# Side-chain swaps in a minibinder against peptide deformylase

The target was peptide deformylase from Pseudomonadota.

Target sequence: MAVLPILEYPDPRLRKKAVAVDLVDATIRRIVDDMFETMYDAPGVGLAATQVNIHKRIIVIDVSDEKDSPVCLINPEIVETSGEIENEEGCLSVPGIFEMVERPELVKINALGRDGKKFELETDGLLATCIQHEIDHLQGKVFVDYLSNFKQQRIKKKLEKQHRLAARDKQTRTTPASARSL

Starting binder sequence: SEEKRIRAEAVINWLHRQIVRAIKKIEPGDSKIHKLLLGLFAWLIRVVRQFKDIPDLKEKLEELIKLLREKFSPDDEEVKKVIEKMEKVIKELQ

Backbone model:
């Protein structure tokens, strides 16, 4: 298993729409395993393949305290939503930025598991928030898209400055890019 | 590594803030915020077990335990389990 590089906003590759997985084969299962390792190393609670420059509809989540509830969603689709909840969100691809976002509180999802078999999931809480956040990535959306235009521009400028400073440091020393949580 | 520790500290500080907000926001019988809170604590506990060298970590965890005891009934079994896990983690930091 390998830790994959995480793309950072406003990288245009974050805007690519993911394509469906035709067959869950050994290559897909290896991507899933690398994504879990990347998520845990960050450390995050969820990761979408788009964030690691893989443009397939793959999400990994684990909201457990002992890494014993891994959830793999391949070709996920939200089929029902209900309620409303507002939460502060962060993202591994938008480091250091946290903003309030409103989403449905309960979701029902159809997906394939790591074994390639179809399943349904109905959930709420942190898992539901994470699923919706990660599905947005597969559509080329990031959570800052929900914010006012003023906040988006401020965030974009802040992260562009961080990247310029990081590039300067990399030319004088080699330093891996940092990932930040959701 | 030092870079991983800095990232973990940022995650812990964010989780602490989110947990405090959820505890203050929750009303009696609010199963939605209750489930969110349990998820945030599970995530926090995982990160703290993985990254033990974070400044003020014991104090942060003790503060959260105090807030849970003030806000929730001793009969809330799910919160009781969270408190027990946090107390175990605090012992491991010593």
């Amino acid at each position: 298993m390998a830790v994959l590089p995480i793309l950072e906003y406003p990288d245009p590759r974050l805007r690519k729409k993911a394509v469906a997985v035709d067959l869950v084969d050994a290559t897909i299962r290896r991507i899933v395993d690398d994504m879990f390792e990347t998520m845990y190393d960050a450390p995050g609670v969820g990761l979408a393949a788009t964030q690691v420059n893989i443009h397939k509809r793959i999400i990994v989540i684990d909201v457990s305290d002992e890494k014993d509830s891994p959830v793999c969603l391949i070709n996920p689709e939200i089929v029902e939503t209900s309620g409303e909840i507002e939460n502060e969100e962060g993202c591994l691809s938008v480091p250091g930025i946290f903003e309030m976002v409103e989403r449905p509180e309960l979701v029902k999802i159809n997906a394939l598991g790591r074994d390639g078999k179809k399943f349904e999931l109905e959930t709420d809480g942190l898992l539901a928030t994470c699923i919706q956040h990660e599905i947005d990535h597969l559509q080329g959306k990031v959570f800052v898209d929900y914010l006012s235009n003023f906040k988006q521009q401020r965030i974009k400028k802040k992260l562009e400055k961080q990247h310029r400073l990081a590039a300067r440091d990399k030319q004088t020393r080699t330093t891996p890019a940092s990932a930040r949580s959701l | 590594s030092e870079e991983k520790r800095i990232r973990a500290e940022a995650v812990i500080n964010w989780l602490h803030r989110q947990i405090v907000r959820a505890i203050k926001k929750i009303e009696p019988g609010d199963s939605k915020i209750h489930k969110l809170l349990l998820g945030l604590f599970a995530w926090l506990i995982r990160v703290v077990r993985q990254f033990k060298d974070i400044p003020d970590l014991k104090e942060k965890l003790e503060e959260l335990i105090k807030l849970l005891r003030e806000k929730f009934s001793p009969d809330d079994e799910e919160v009781k389990k969270v408190i027990e896990k946090m107390e175990k983690v605090i012992k491991e930091l010593q």

All structures and changes in binding described here were computed by a model, not measured.

## 1. Positions 3, 7, 42 and 46

Swapping glutamate 3 to threonine, arginine 7 to valine, alanine 42 to tyrosine and arginine 46 to asparagine was predicted to make the binder stick far less tightly. The model could not place this variant reliably.

In the starting design, binder Arg46 had formed a salt bridge with target Asp62 and hydrogen bonds to the target backbone at Gly44, Asp62 and Ser64. Short, neutral asparagine probably could not replace it, although no swap could be blamed alone. The starting sequence remained the working design.

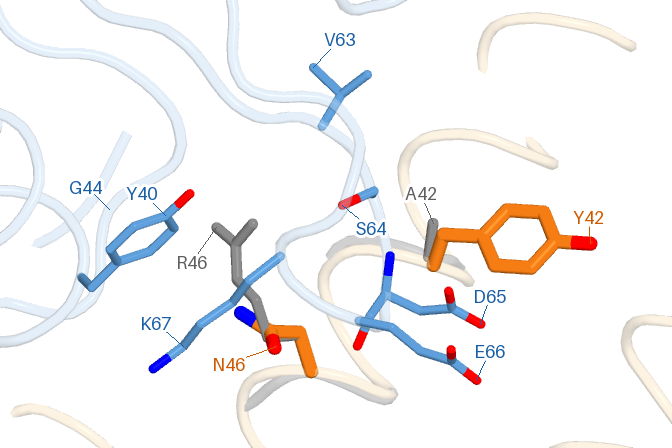
Arginine 46 to asparagine and alanine 42 to tyrosine, overlaid on the earlier pose, with old side chains gray, new ones orange and target residues, including Gly44, Ser64 and Asp65, blue. The close-ups each come from a single predicted structure, whose polar contacts are dashed; a bond that most other predictions lack is treated as absent in the text.

## 2. Positions 4, 10, 40 and 51

After lysine 4 to glutamate, alanine 10 to arginine, leucine 40 to isoleucine and phenylalanine 51 to leucine, modelled binding fell sharply. No dependable complex emerged. Binder Lys4 had paired with target Asp41, while binder Leu40 and Phe51 had rested against target Leu126 and Pro43, respectively. The discarded set may have disturbed both charge pairing and hydrophobic fit.

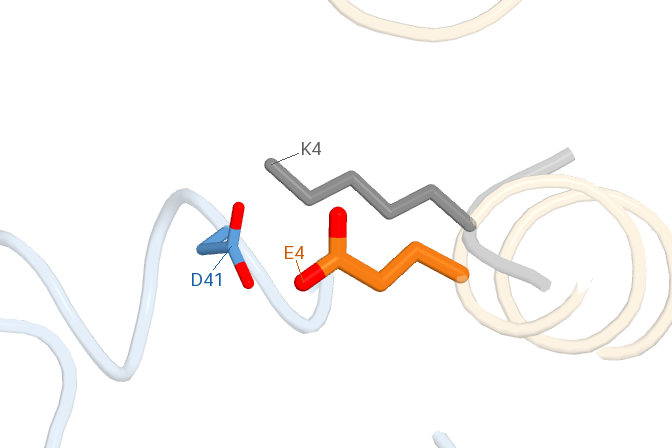
Lysine 4 to glutamate, overlaid on the earlier pose beside target Asp41.

## 3. Position 11

The valine 11 to serine variant looked like a worse binder in the prediction and was dropped. Binder Val11, on helix 1, had leaned against target Pro43, whereas serine made no lasting contact. Binder Arg7 also lost its bonds to target Asp41 and Ala42. A proline ring offers a nonpolar surface, which a small polar side chain probably covered poorly.

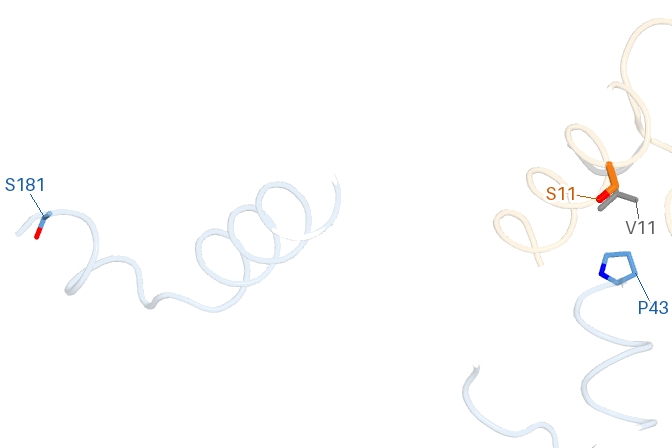
Valine 11 to serine, with target Pro43 and Ser181.

## 4. Positions 17, 32, 42 and 51

Together, arginine 17 to serine, lysine 32 to asparagine, alanine 42 to valine and phenylalanine 51 to valine greatly loosened the predicted grip. The variant had no trustworthy placement and was set aside. Binder Arg17 and Lys32 had formed salt bridges with target Glu88 and Glu105, respectively. Removing those charges could have mattered, as could shrinking the side chain beside target Pro43.

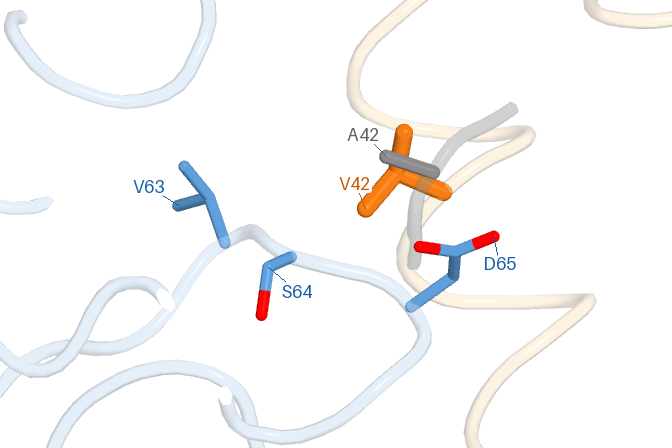
Alanine 42 to valine, near target Val63, Ser64 and Asp65.

## 5. Positions 40, 46, 49 and 85

With leucine 40 to valine, arginine 46 to histidine, arginine 49 to phenylalanine and lysine 85 to leucine, computed binding moved steeply downward. The binder's position became uncertain, and the swaps were not kept. Binder Arg46, Arg49 and Lys85 had paired with Asp62, Glu66 and Asp65, respectively, in an acidic target loop. Stripping away so much complementary charge was a plausible cause.

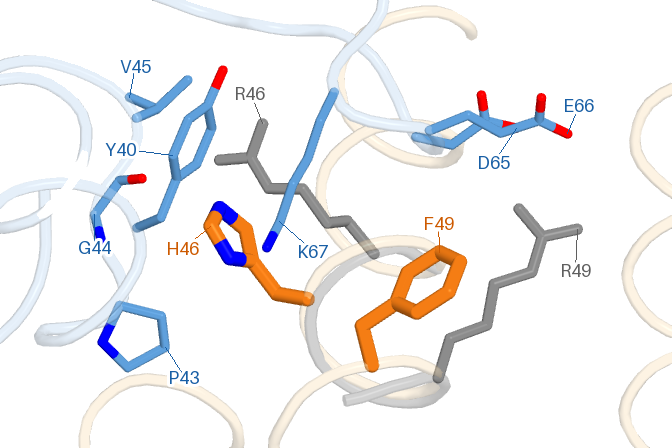
Arginine 46 to histidine and arginine 49 to phenylalanine, overlaid on the earlier pose near target Tyr40, Asp65 and Glu66.

## 6. Position 45

The isoleucine 45 to serine variant looked far worse than the working design to the model, which found no convincing way to seat it. Binder Ile45, on helix 2, had lain against target Asp65. That contact hardly explained so large a loss, though serine is also a poorer helix former and may have unsettled the helix. Isoleucine stayed.

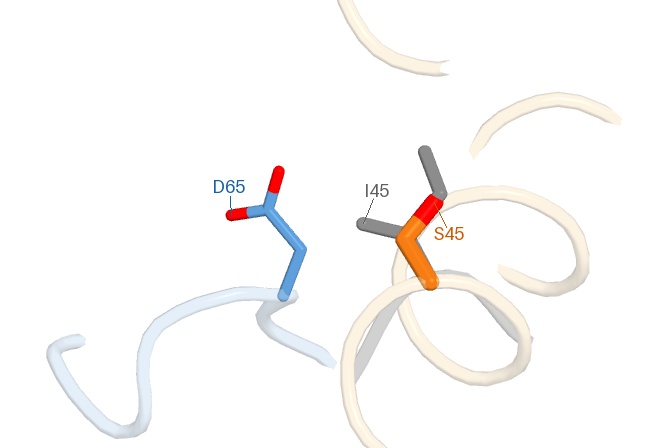
Isoleucine 45 to serine, overlaid on the earlier pose beside target Asp65.

## 7. Position 4

On its own, lysine 4 to glutamate was predicted to make the binder stick less tightly. The salt bridge to target Asp41 gave way to neighbouring negative charges, and binder Arg7 lost its bridge to the same aspartate. Repulsion was the likely reason. This swap, again dropped, did not by itself reproduce the larger fall of variant 2.

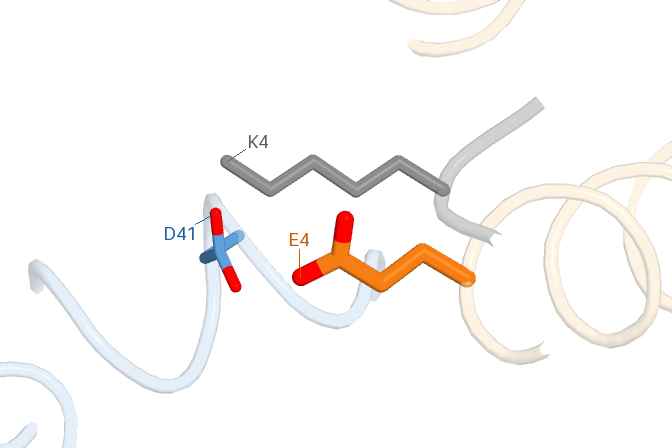
Lysine 4 to glutamate, next to target Asp41.

## 8. Positions 7, 17, 42 and 46

After arginine 7 to lysine, arginine 17 to asparagine, alanine 42 to valine and arginine 46 to alanine, modelled binding dropped far below that of the working design. No reliable arrangement was found. Alanine could not supply the side-chain hydrogen bonds of binder Arg46, but the accompanying swaps again left the cause open. None was carried forward.

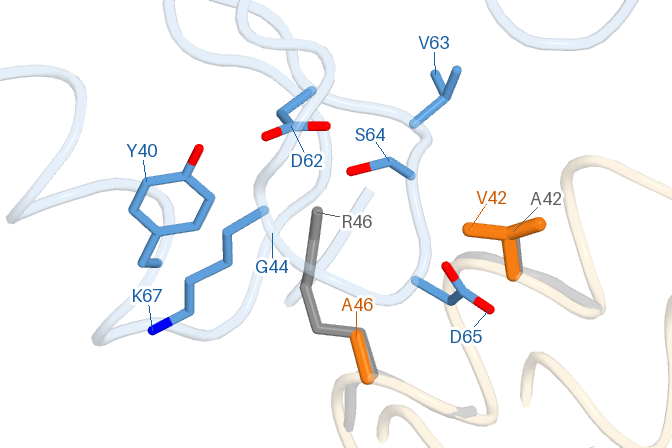
Arginine 46 to alanine and alanine 42 to valine, overlaid on the earlier pose near target Gly44, Asp62 and Ser64.

## 9. Position 18

The glutamine 18 to glutamate variant came out as a weaker predicted binder. The new helix 1 side chain still lay against target Glu88, but now shared its charge. Since glutamine and glutamate have nearly the same shape, repulsion was the simplest reading, although binder Arg7 and Leu40 also lost contacts. Glutamine was retained.

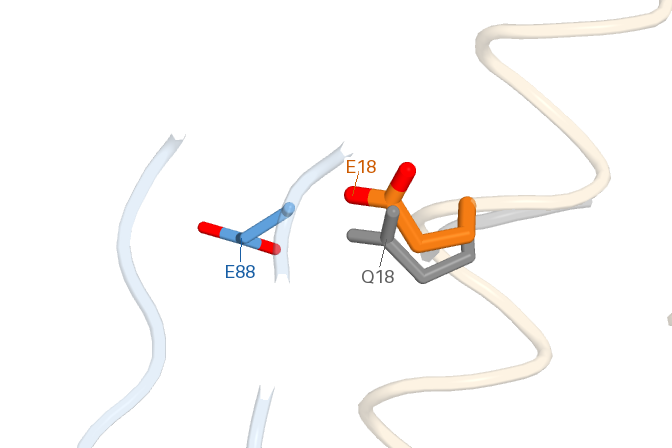
Glutamine 18 to glutamate, beside target Glu88.

## 10. Position 50

Changing glutamine 50 to methionine made the binder hold far less tightly in the model, and its placement became doubtful. Binder Gln50, on helix 2, had only grazed target Tyr40 and Lys67, so the contacts did not explain the result. The working design kept its glutamine.

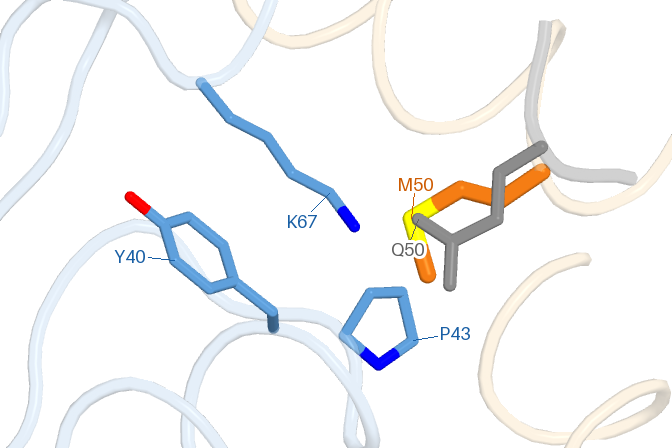
Glutamine 50 to methionine, with target Tyr40, Pro43 and Lys67.

## 11. Position 40

Per the model, leucine 40 to tyrosine moved binding upward. Both side chains reached from helix 2 to target Leu126, and the broader aromatic ring may have fitted that hydrophobic surface better. Binder Arg49 gained a hydrogen bond to the backbone of target Asp65, but that bond had also appeared in variants 3, 7 and 9, making it a weak explanation. This variant became the working design.

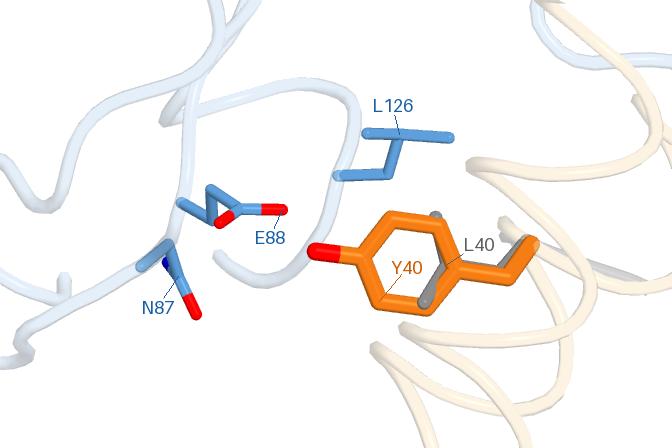
Leucine 40 to tyrosine, with target Asn87, Glu88 and Leu126.

## 12. Positions 61 and 89

The variant combining leucine 61 to methionine with valine 89 to leucine looked like a better binder in the prediction. Neither position, on helices 3 and 4, touched the target steadily before or after, and binder Gln50 even lost a hydrogen bond to the backbone of target Tyr40. The contacts did not account for the gain, which may have come from packing within the binder. Both swaps were carried forward.

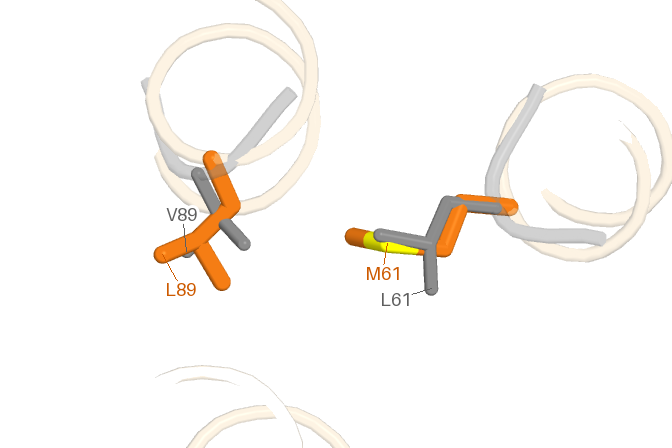
Leucine 61 to methionine and valine 89 to leucine, with no target residue near enough to draw.

## 13. Position 39

Put simply, glycine 39 to asparagine tightened predicted binding. Binder Gly39, on helix 2, had scarcely reached target Val63 and Leu126. Asparagine settled against that leucine and hydrogen-bonded to its backbone, suggesting that it filled unused space with a suitable polar group. Binder Ala8 also met target Pro43, and binder Trp43 met target Leu126. The swap joined the working design.

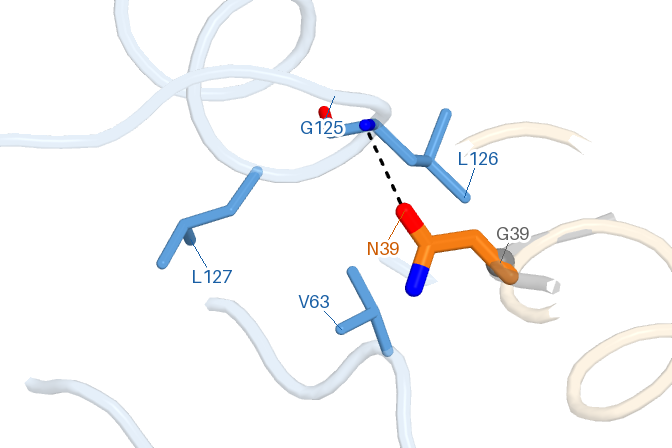
Glycine 39 to asparagine, among target Val63, Gly125, Leu126 and Leu127.

## 14. Position 42

After alanine 42 to proline, computed binding fell a long way. Proline still touched target Ser64 and Asp65, but contacts failed elsewhere on helix 2. Binder Leu36 left target Leu126, binder Asn39 lost its hydrogen bond, and binder Arg49 lost its salt bridge to target Glu66. Proline lacks the backbone NH that holds a helix together, so distortion was likely. Alanine stayed.

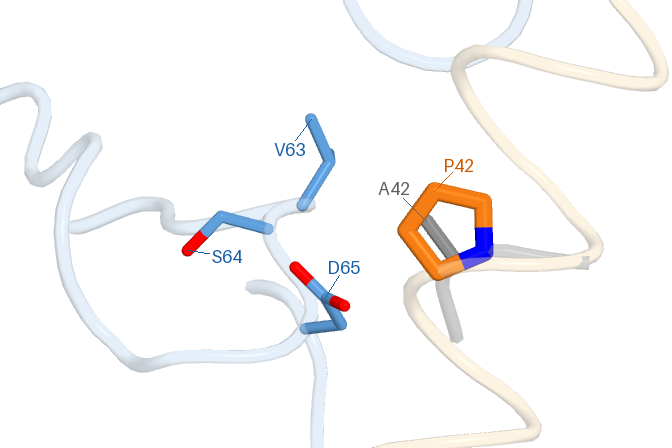
Alanine 42 to proline, beside target Val63, Ser64 and Asp65.

## 15. Positions 32 and 67

With lysine 32 to arginine and leucine 67 to lysine, the variant looked neither better nor worse to the model. Binder Lys32 no longer had a steady partner in the working design, and arginine restored the salt bridge to target Glu105. Binder position 67, on helix 3, stayed out of steady contact. Exposed salt bridges often add little because water competes for the charges, which may have applied here. The working design was unchanged.

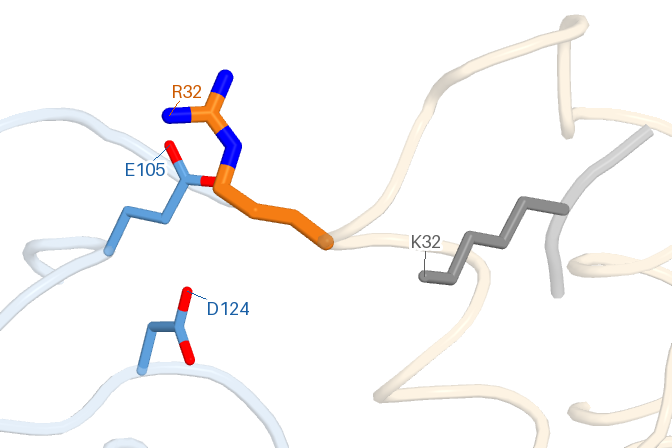
Lysine 32 to arginine near target Glu105 and Asp124, with the old binder overlaid on the new pose.

## 16. Position 3

Swapping glutamate 3 to lysine was predicted to leave the binder sticking about as before. On helix 1, a negative charge near target Glu8 was replaced by a salt bridge to it. The contacts did not explain the lack of benefit, though a position so near the chain's end may have been too mobile to matter. The swap was not adopted.

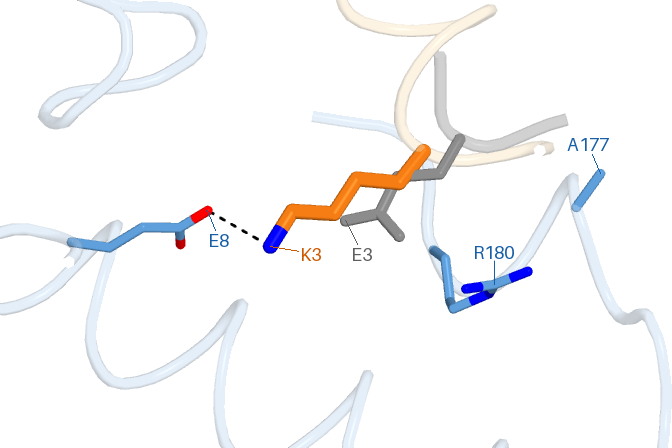
Glutamate 3 to lysine, with target Glu8, Ala177 and Arg180.

## 17. Positions 7, 32, 43 and 67

Following arginine 7 to glutamine, lysine 32 to arginine, tryptophan 43 to tyrosine and leucine 67 to lysine, modelled binding rose. Binder Tyr43 lay against target Gly44 and Val45, whereas tryptophan had touched target Val45 and Leu126. Binder Arg32 paired with target Glu105, and binder position 7 only brushed the target before and after. Binder Ala10 and Leu36 gained contacts with target Phe98 and Gly125, respectively, while binder Arg46 lost its salt bridge to target Asp62.

The swaps at 32 and 67 had been neutral together in variant 15, which pointed toward position 7, position 43 or a combined effect. All four entered the working design.

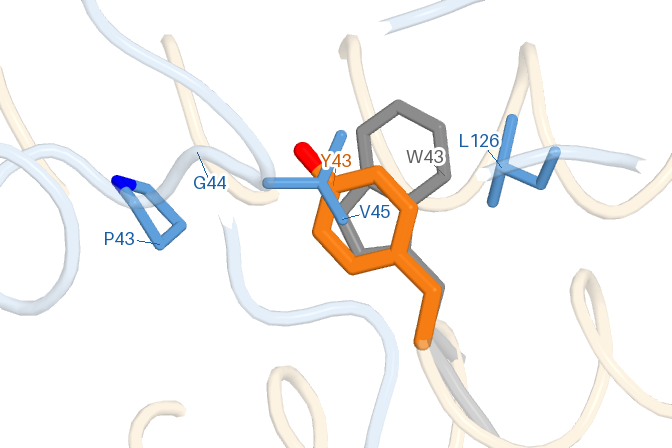
Tryptophan 43 to tyrosine, with target Pro43, Gly44, Val45 and Leu126.

## 18. Position 17

The arginine 17 to lysine variant looked about equal to the working design in predicted binding. Lysine preserved the salt bridge from helix 1 to target Glu88, while the hydrogen bond from binder Trp14 shifted from that glutamate's backbone to its side chain. Either positive residue seemed adequate, and arginine stayed.

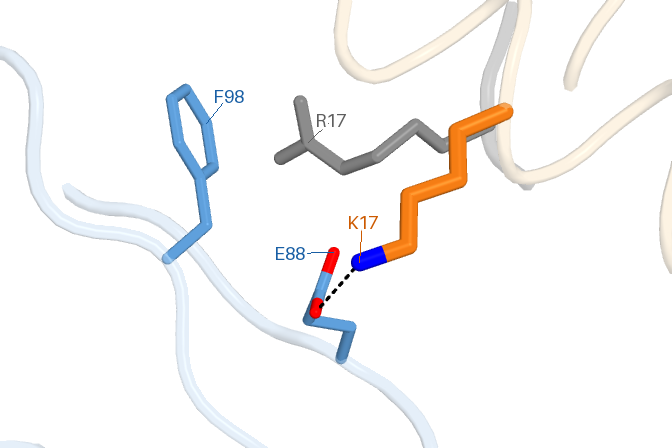
Arginine 17 to lysine, near target Glu88 and Phe98.

## The resulting design

Variant 17 was the best overall, with predicted binding far better than at the start. It carried the new residues Gln7, Arg32, Asn39, Tyr40, Tyr43, Met61, Lys67 and Leu89, and its interface was modelled with confidence.

Final binder sequence: SEEKRIQAEAVINWLHRQIVRAIKKIEPGDSRIHKLLLNYFAYLIRVVRQFKDIPDLKEKMEELIKKLREKFSPDDEEVKKVIEKMEKLIKELQ

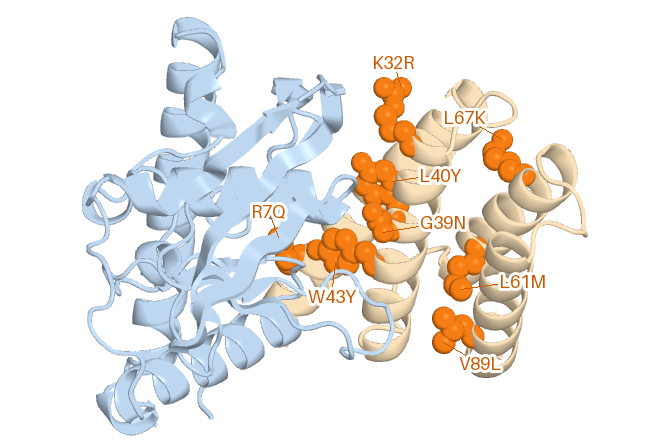
The whole final complex, with the target pale blue, the binder pale orange and side chains that differ from the start as orange spheres.

## What this target wanted

The predictions favored positive binder residues facing the target's acids: Lys4 at Asp41, arginine or lysine 17 at Glu88, and Arg46, Arg49 and Lys85 along the loop around Asp65. Binder Arg46 kept its hydrogen bonds to the target backbone in the final design, although it was never swapped alone. Added salt bridges from binder positions 3 and 32 brought no clear benefit.

They also favored close cover of the target's uncharged patches. Nonpolar binder residues Ala8, Val47 and Phe51 met target Pro43, and valine was preferred to serine at binder position 11. Aromatic binder residues Trp14 and Tyr43 covered target Phe98 and Val45, respectively. Near target Leu126, tyrosine at binder position 40 and a hydrogen-bonding asparagine at 39 each helped as single swaps.

In the binder, the predictions argued against glutamate at 4 or 18, serine at 11 or 45, proline at 42 and methionine at 50.